Side-chain variants of a nanobody designed against a bacterial Rrf2 family transcriptional regulator

Target sequence: MKLTRAGEYGIRGMLYLAMQPKDRVTLLSDISNTQNIPESYLSKIFQILTKAGLVRSHRGFKGGYTLGLPPEEITIKDIIEGIEGPIALNRCAMEESLCSEDTGCRIQDVWKDAQNAMVGVLAGTTLANLVEKSLSGGS

Starting nanobody sequence: QVQLQESGGGLVQAGGSLRLSCKASGIILSKYRNTWYRQAPGKERELVALIDKDDTTYTVDSVKGRFTISRDNVQNTVYLEMNNLKPEDTAVYYCNARDIVRNISYWGQGTQVTVSS

A model of the two together, with the target as the first chain:
């Protein structure tokens, strides 16, 4: 897996939202300034996140964004796949037909297990977990 | 009408086992992320285990090796096998089915699990 800058910025932006008081509408400019992300780039990322259901945009005098679901229901896998599409370790783990040789077929279970381990952690790491970890860890 | 119905909770002694079931009606579970959460008194609800639409599975470290999630697509039911139960596993366990793109999250009513020492 190769995480792009867009994926990284999406995670950082959504973590910032998750750390805000519940139901507080957060301006994109505030996220841009605090996370040191160019606002025009962040705008493109948040349009994608809105379309993916991960954030909700708010119009008005002080419009901005909120999370689309509670932070305990949004995971790192959701954010990455919303921005970058399905996560895969390699082609062999994704497609059984690519492992037609006997030796290749024996190793495919290892690749599938490795992908499950990596993607499983991402799928099980919620924004709520990250907020709790930041507060308790003091990092 | 969508319903998620948990069953299989109860009182068990430490070291014992339980199997939780979550039967769905009105949706096809394999088209959603299926997650077991739990909430102990005075604590925030926490993710315990999940099985995603792509069959990716995950269990949190505190229950790894003891709890196993699975899904039976014919029965439209997700399971949580809980072995070697400890008093700290005492909580209300909730089944969740989630579709992030449509901003949909369905919850069961919860089933109490109590592990006595």
């Amino acid at each position: 897996m190769k995480l792009t800058r867009a994926g990284e910025y999406g995670i950082r932006g959504m973590l910032y939202l998750a750390m805000q008081p519940k139901d507080r509408v957060t301006l994109l400019s505030d996220i841009s300034n605090t996370q040191n992300i160019p606002e025009s780039y962040l705008s493109k990322i948040f349009q994608i996140l809105t379309k993916a259901g991960l954030v909700r945009s708010h119009r008005g005098f002080k419009g901005g964004y909120t999370l689309g679901l509670p932070p305990e229901e949004i995971t790192i896998k959701d954010i990455i796949e919303g921005i970058e599409g399905p996560i895969a370790l390699n082609r062999c783990a994704m497609e059984e037909s690519l492992c037609s040789e006997d030796t290749g077929c024996r190793i495919q279970d290892v690749w599938k297990d490795a992908q499950n381990a990596m993607v499983g952690v991402l799928a099980g790491t919620t924004l709520a977990n990250l907020v709790e970890k930041s507060l308790s860890g003091g990092s | 009408q969508v319903q998620l119905q948990e069953s299989g909770g109860g009182l068990v002694q430490a070291g014992g086992s339980l199997r939780l079931s979550c039967k769905a009606s009105g949706i096809i579970l394999s088209k959603y992320r299926n997650t077991w959460y739990r909430q102990a008194p005075g604590k925030e609800r926490e993710l315990v285990a999940l099985i995603d639409k792509d069959d990716t599975t995950y269990t949190v470290d505190s229950v790894k090796g003891r709890f196993t999630i699975s899904r039976d697509n014919v029965q439209n039911t997700v399971y949580l096998e809980m072995n070697n139960l400890k008093p700290e596993d005492t909580a209300v366990y909730y089944c969740n089915a989630r579709d992030i793109v449509r901003n949909i999250s369905y919850w069961g009513q919860g089933t109490q699990v109590t592990v006595s020492s």

The target site includes helical residues Thr50 to Ala52, the acidic Glu72, Glu73 and Asp78 near Lys77, and a mostly small-sided helical face from Asn116 to Gly124. Loop residues Gly53, Leu54, Gly68 and Leu69 and strand residues Val55 and Arg56 also contribute. Initially, the binder's CDR2 lies against Lys77 and the helical face, CDR3 reaches Leu69, and CDR1 and the framework meet the acidic residues. Both chains are numbered sequentially, without an antibody numbering scheme. All structures and effects are computed, and none has been confirmed by experiment.

The variant with tyrosine in place of the binder's Asn96, in CDR3, should bind more tightly than the starting design. Asparagine only grazes the target's Glu73, whereas the longer tyrosine hydrogen-bonds to it. The binder's Arg98 also switches its salt bridge from Asp78 to Glu73, and its Arg45 loses one with Glu72. This variant becomes the current lead.

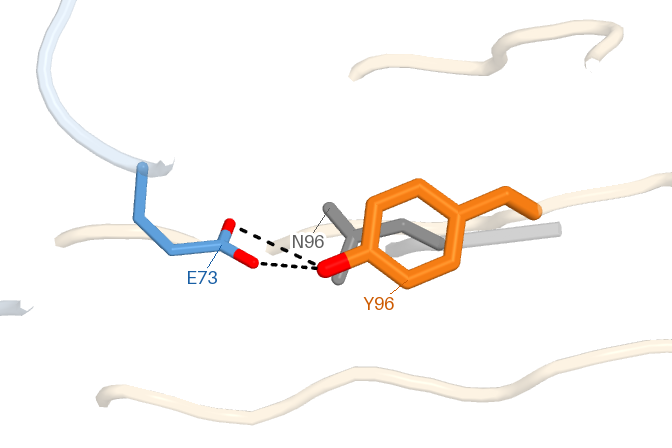
Tyrosine in place of Asn96 beside Glu73, with the old side chain gray, the new one orange and target residues blue. These views use one predicted model apiece and draw its polar contacts as dashes; the discussion ignores those that don't recur across predictions.

The predicted effect of lysine in place of Arg33, in CDR1, is a large reduction in binding relative to the current lead. Arginine forms a salt bridge with the target's Asp78, despite lying near Lys77, and the lysine variant cannot be placed reliably on the target. Positive charge alone seems insufficient, perhaps because arginine's reach and broad hydrogen-bonding head are needed.

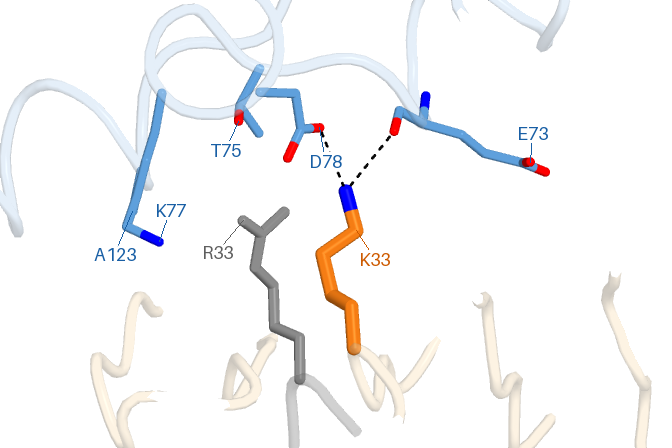
Lysine in place of Arg33, with target residues Glu73, Thr75, Lys77 and Asp78.

With arginine in place of Asn103, in CDR3, the computed result is a gain over the current lead. Asparagine rests against the target's Leu69. Arginine reaches the backbone of Thr50, Gly53 and Val55, donating hydrogen bonds, and lies against Gly53, Arg56 and Gly68. These contacts apparently outweigh repulsion from the target's Arg56, and the mutation is carried forward.

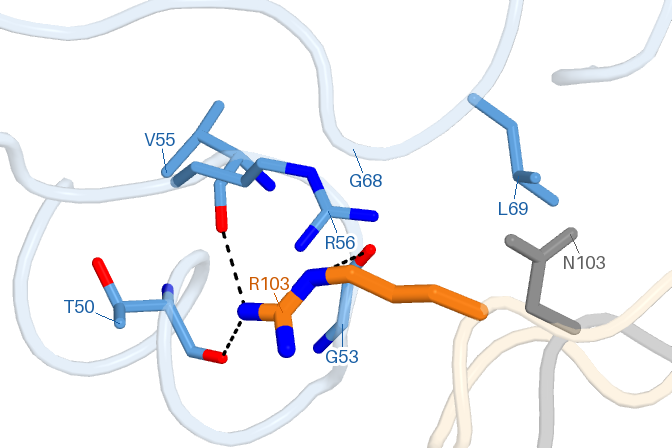
Arginine in place of Asn103, with target residues Thr50, Gly53, Val55, Arg56 and Leu69.

With asparagine in place of Tyr96, proline in place of Ile100 and asparagine in place of Arg103, predicted engagement fades sharply. No dependable complex emerges. The variant reverses both earlier gains and replaces an isoleucine that contacts the target's Leu54 and Leu69, so the loss cannot be assigned to one mutation.

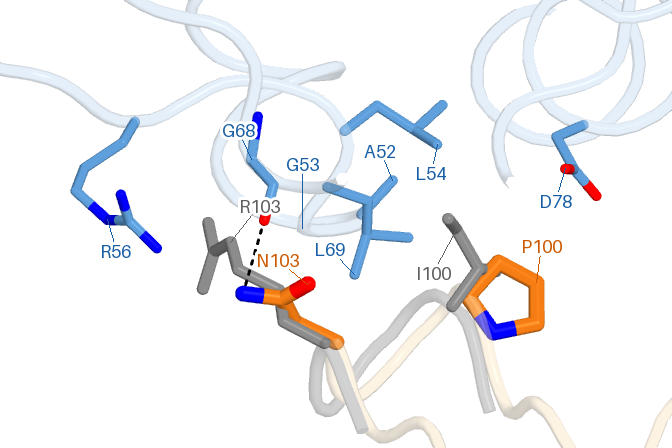
Asparagine in place of Arg103 and proline in place of Ile100, with target residues Gly53, Leu54, Arg56 and Leu69.

For proline in place of Val101, in CDR3, the prediction is that binding is far down. Valine brushes the target's Lys51, Ala52 and Gly53, and proline brushes only Ala52. Farther away, the binder's Thr57 loses its hydrogen bonds to Asn116. The local change explains little, although a stiffer loop might alter how the whole binder sits.

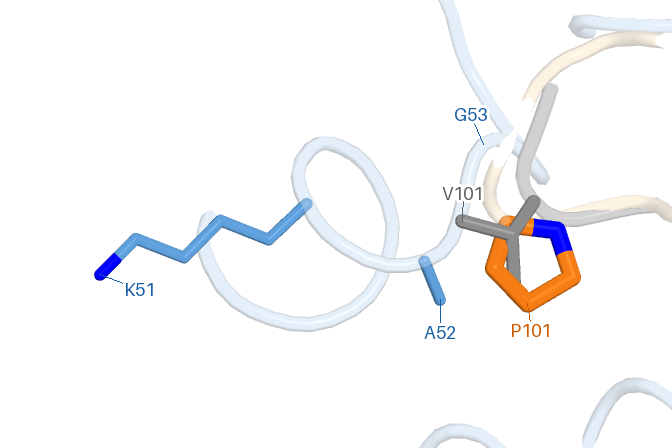
Proline in place of Val101, with target residues Lys51, Ala52 and Gly53.

The variant with phenylalanine in place of Thr56, in CDR2, should bind less tightly than the current lead. The ring contacts the target's Val119, just as threonine does, while the binder loses the salt bridge from Asp54 to Lys77 and the backbone hydrogen bond from Thr57 to Asn116. In this setting the added bulk seems to disturb its neighbors without finding new partners.

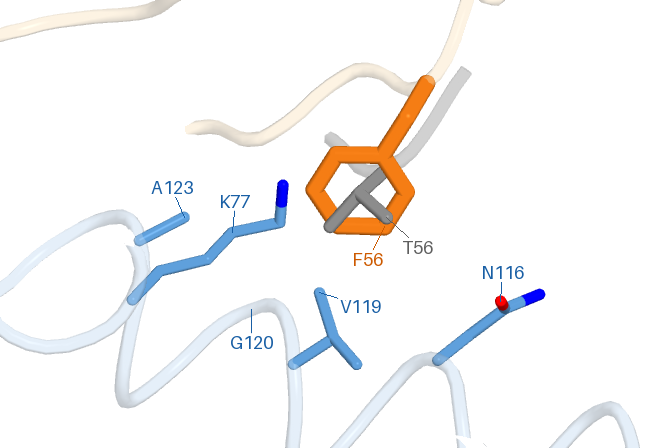
Phenylalanine in place of Thr56, with target residues Lys77, Asn116, Val119 and Ala123.

The modelled effect of serine in place of Tyr96 is a large reduction. Tyrosine both hydrogen-bonds to the target's Glu73 and lies against it, whereas the serine variant has no convincing bound position. Serine retains a hydroxyl but is probably too short to do the same job in this arrangement.

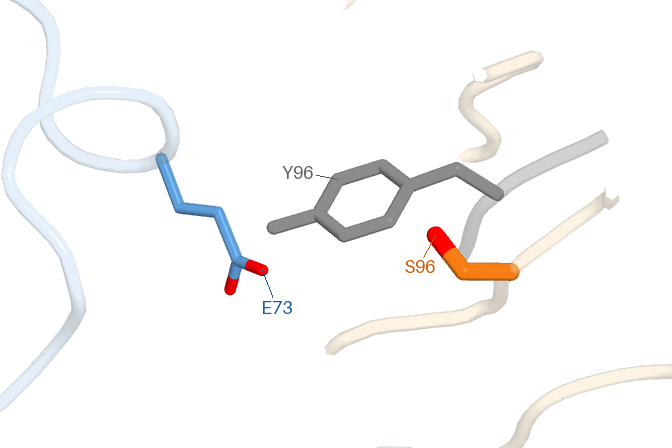
Serine in place of Tyr96, beside the target's Glu73.

With glycine in place of Asp55, phenylalanine in place of Thr56 and proline in place of Val101, the computed result is a gain over the current lead. The binder shifts on the target. Phe56 now spreads across the target's Lys77, Asn116, Val119, Gly120 and Ala123, and Pro101 settles against Ala52. The binder's Tyr37 and Arg33 gain hydrogen bonds to Glu73, while Arg33 leaves Thr75 and moves away from Lys77. Asp55 only grazed Asn116, and glycine makes no lasting contact.

Phe56 and Pro101 each lower predicted binding alone, so their value depends on context. Glycine may let CDR2 bend to seat the ring, but no variant isolates it. All three mutations enter the current lead.

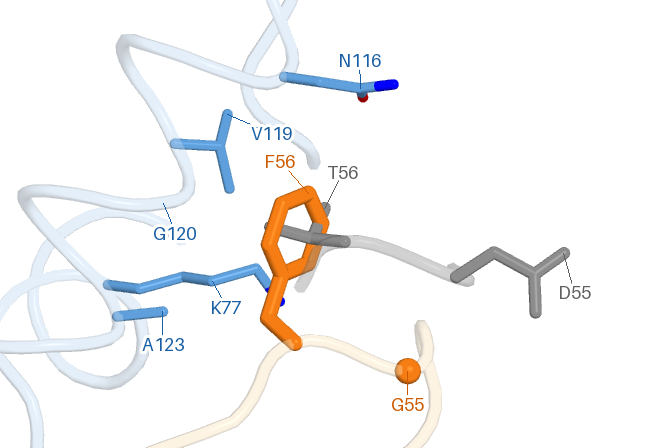
Phenylalanine in place of Thr56 and glycine in place of Asp55, with target residues Lys77, Asn116, Val119, Gly120 and Ala123.

With isoleucine in place of Phe56, modelled engagement weakens greatly. Isoleucine keeps the target's Asn116 and Val119 but loses Lys77, Gly120 and Ala123. The binder shifts, and its Tyr37 and Arg33 give up their hydrogen bonds to Glu73. A branched hydrophobic side chain apparently cannot cover this face as a flat ring does.

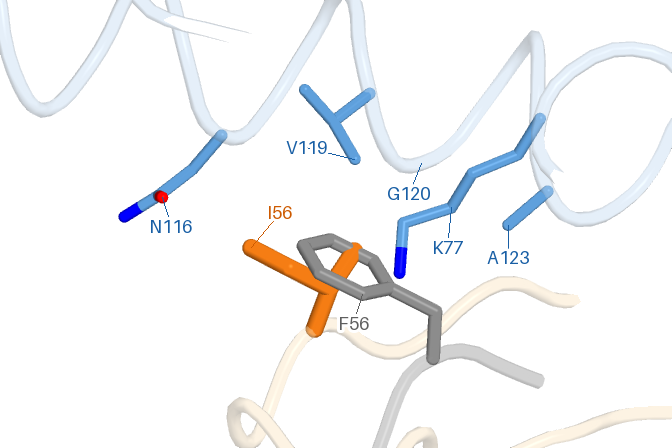
Isoleucine in place of Phe56, with target residues Lys77, Asn116, Val119, Gly120 and Ala123.

For asparagine in place of Phe56 and glutamine in place of both Thr57 and Arg103, the prediction is that binding is down. Asn56 retains only the target's Lys77 and Ala123, and Gln57 loses threonine's faint contact with Ala123 and Gly124. Gln103 skims Gly53 and Gly68 without arginine's bonds to the Thr50 and Val55 backbone. Losses in either loop could be responsible.

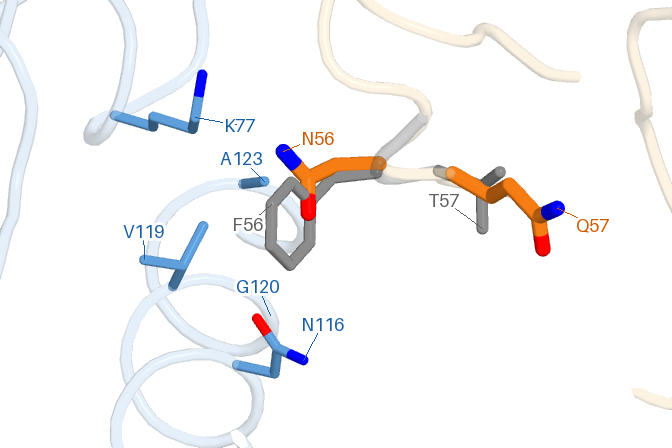
Asparagine in place of Phe56 and glutamine in place of Thr57, with target residues Lys77, Val119 and Ala123.

The variant with isoleucine in place of Tyr96 should bind about as well as the current lead. In the shifted arrangement tyrosine hardly reaches the target's Glu73, and isoleucine has no steady partner. The binder's Arg98 loses contact with Leu69 at no evident cost. Position 96 probably matters less now that Tyr37 holds Glu73, and the current lead retains tyrosine.

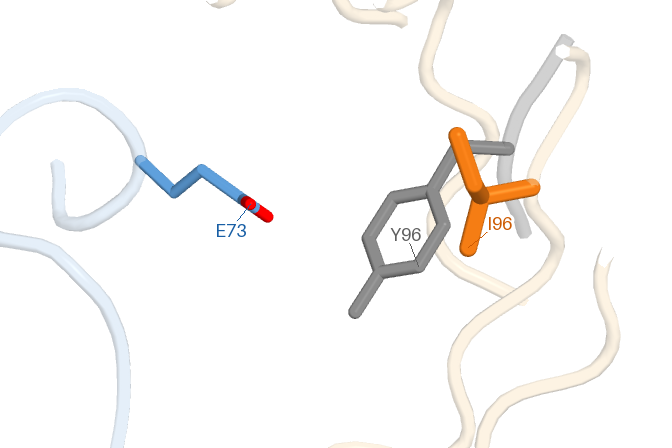
Isoleucine in place of Tyr96, beside the target's Glu73.

The predicted effect of tyrosine in place of Pro101 is a large reduction. Both residues rest on the target's Ala52, but the binder moves. Its Tyr96 regains a hydrogen bond to Glu73, while Tyr37 and Arg33 lose theirs and Arg33 again approaches Lys77. Proline may help maintain the current lead's orientation, although tyrosine's bulk could also be the cause.

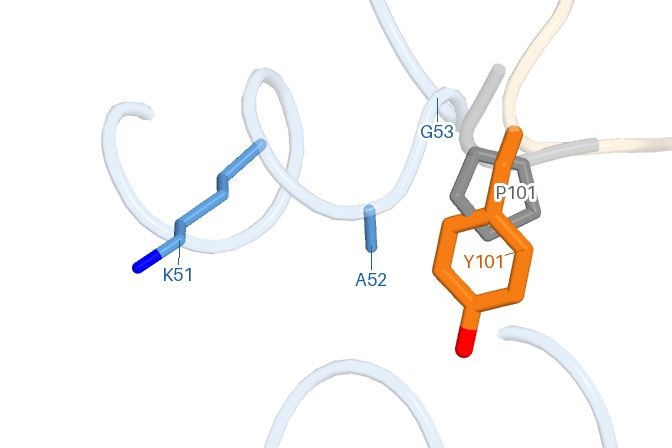
Tyrosine in place of Pro101, with target residues Lys51, Ala52 and Gly53.

With alanine in place of Ile100, valine in place of Pro101 and asparagine in place of Arg103, the computed result is a large loss. Ala100 keeps the target's Leu69 but not Gly53, and Val101 still meets Ala52. Asn103 trades the backbone bonds to Thr50 and Val55 for a hydrogen bond to Arg56, and the binder's Arg98 loses its salt bridge with Glu73. Removing the like-charge pairing with Arg56 does not appear to offset these combined changes.

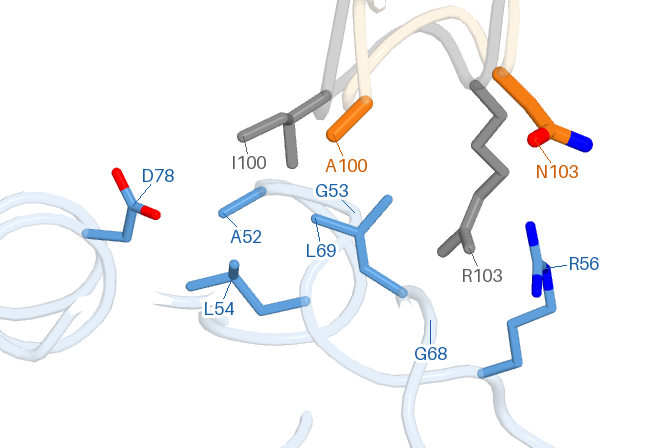
Alanine in place of Ile100 and asparagine in place of Arg103, with target residues Gly53, Arg56 and Leu69.

With serine in place of Arg98, proline in place of Ile100 and methionine in place of Arg103, predicted engagement falls steeply. No credible complex forms. The replaced side chains supply a salt bridge to the target's Glu73, packing around Leu69 and hydrogen bonds to the Thr50 and Val55 backbone, and their separate contributions cannot be resolved.

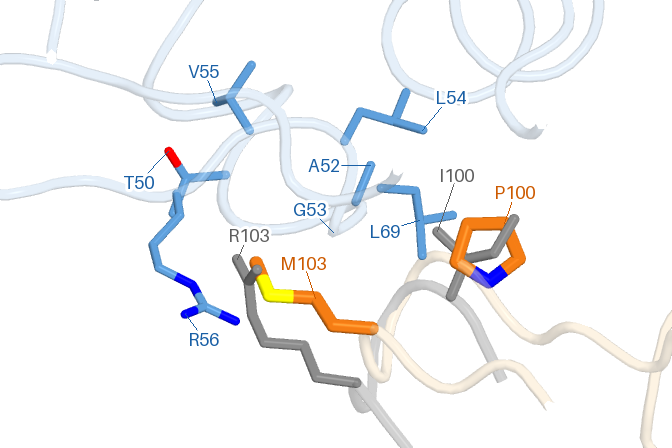
Methionine in place of Arg103 and proline in place of Ile100, with target residues Thr50, Gly53, Val55 and Leu69.

For alanine in place of Ile100 alone, the prediction is that binding is down. Both residues contact the target's Gly53 and Leu69, so the partners do not explain the difference. Alanine presumably buries less hydrophobic surface.

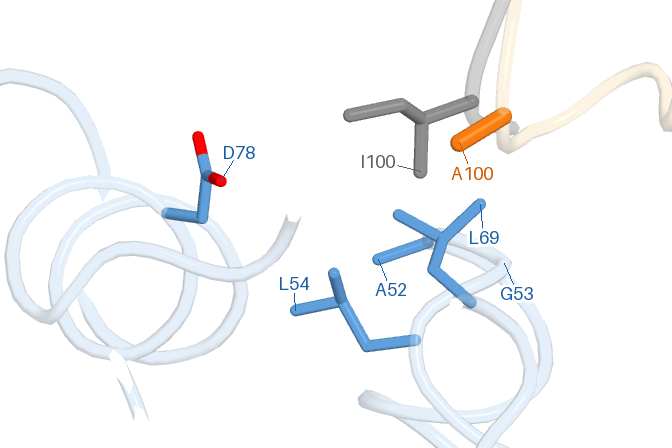
Alanine in place of Ile100, with target residues Gly53, Leu54 and Leu69.

The variant with tryptophan in place of Asp54, in CDR2, should bind far less tightly than the current lead. Aspartate forms a salt bridge with the target's Lys77 while lying near Glu81, and tryptophan only grazes both. The charge pair seems to be worth more than relief from the nearby repulsion.

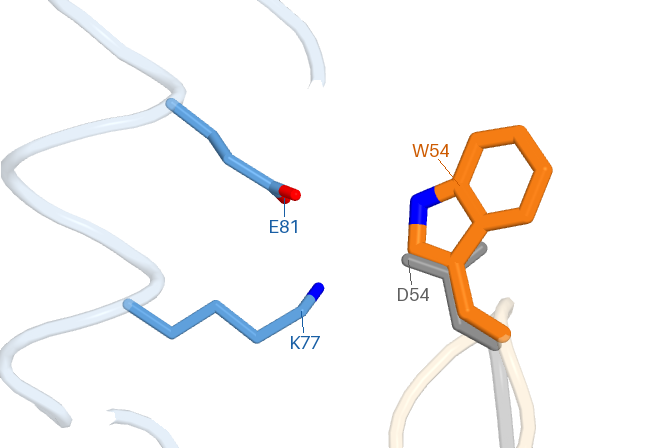
Tryptophan in place of Asp54, with target residues Lys77 and Glu81.

The modelled effect of serine in place of Phe56, alanine in place of Ile100 and valine in place of Pro101 is a large reduction. Ser56 loses the ring's contacts along the helical face, Ala100 only brushes the target's Gly53, Leu69 and their neighbors, and Val101 stays on Ala52. The binder shifts and its Tyr37 and Arg33 release Glu73, as in the single substitutions of Phe56 and Pro101.

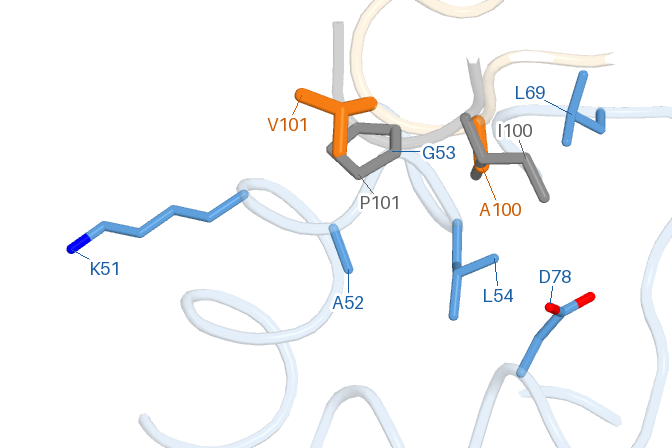
Alanine in place of Ile100 and valine in place of Pro101, with target residues Ala52, Gly53, Leu54 and Leu69.

The best design overall carries Gly55, Phe56, Tyr96, Pro101 and Arg103. It is predicted to bind far better than the starting design, with a confidently modelled interface.

Final nanobody sequence: QVQLQESGGGLVQAGGSLRLSCKASGIILSKYRNTWYRQAPGKERELVALIDKDGFTYTVDSVKGRFTISRDNVQNTVYLEMNNLKPEDTAVYYCYARDIPRRISYWGQGTQVTVSS

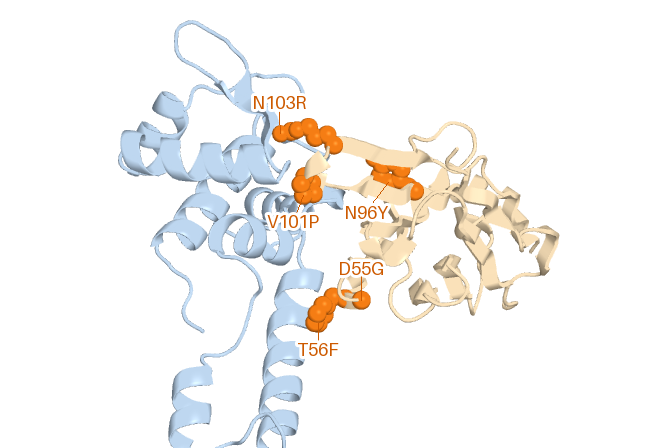
The whole final complex, with the target pale blue, the binder pale orange and side chains that differ from the start as orange spheres.

For this target, the predictions favor arginine at binder position 33 to pair with Asp78, an acidic residue at 54 to pair with Lys77, and arginine at 103 to reach the backbone of Thr50 and Val55. They favor a substantial hydrophobic side chain at 100 against Gly53 and Leu69, and an aromatic ring at 56 across the helical face, provided it comes with Gly55 and Pro101. The binder's Tyr37 and Arg98 hold Glu73, its Asp52 also pairs with Lys77, and its Tyr58 bonds to Asn129, although none of these is tested alone. Position 96 prefers tyrosine before the binder shifts and tolerates isoleucine afterward. The predictions argue against lysine at 33, tryptophan at 54, smaller side chains in place of Phe56 or Ile100, tyrosine at 101, and introducing Phe56 or Pro101 in isolation.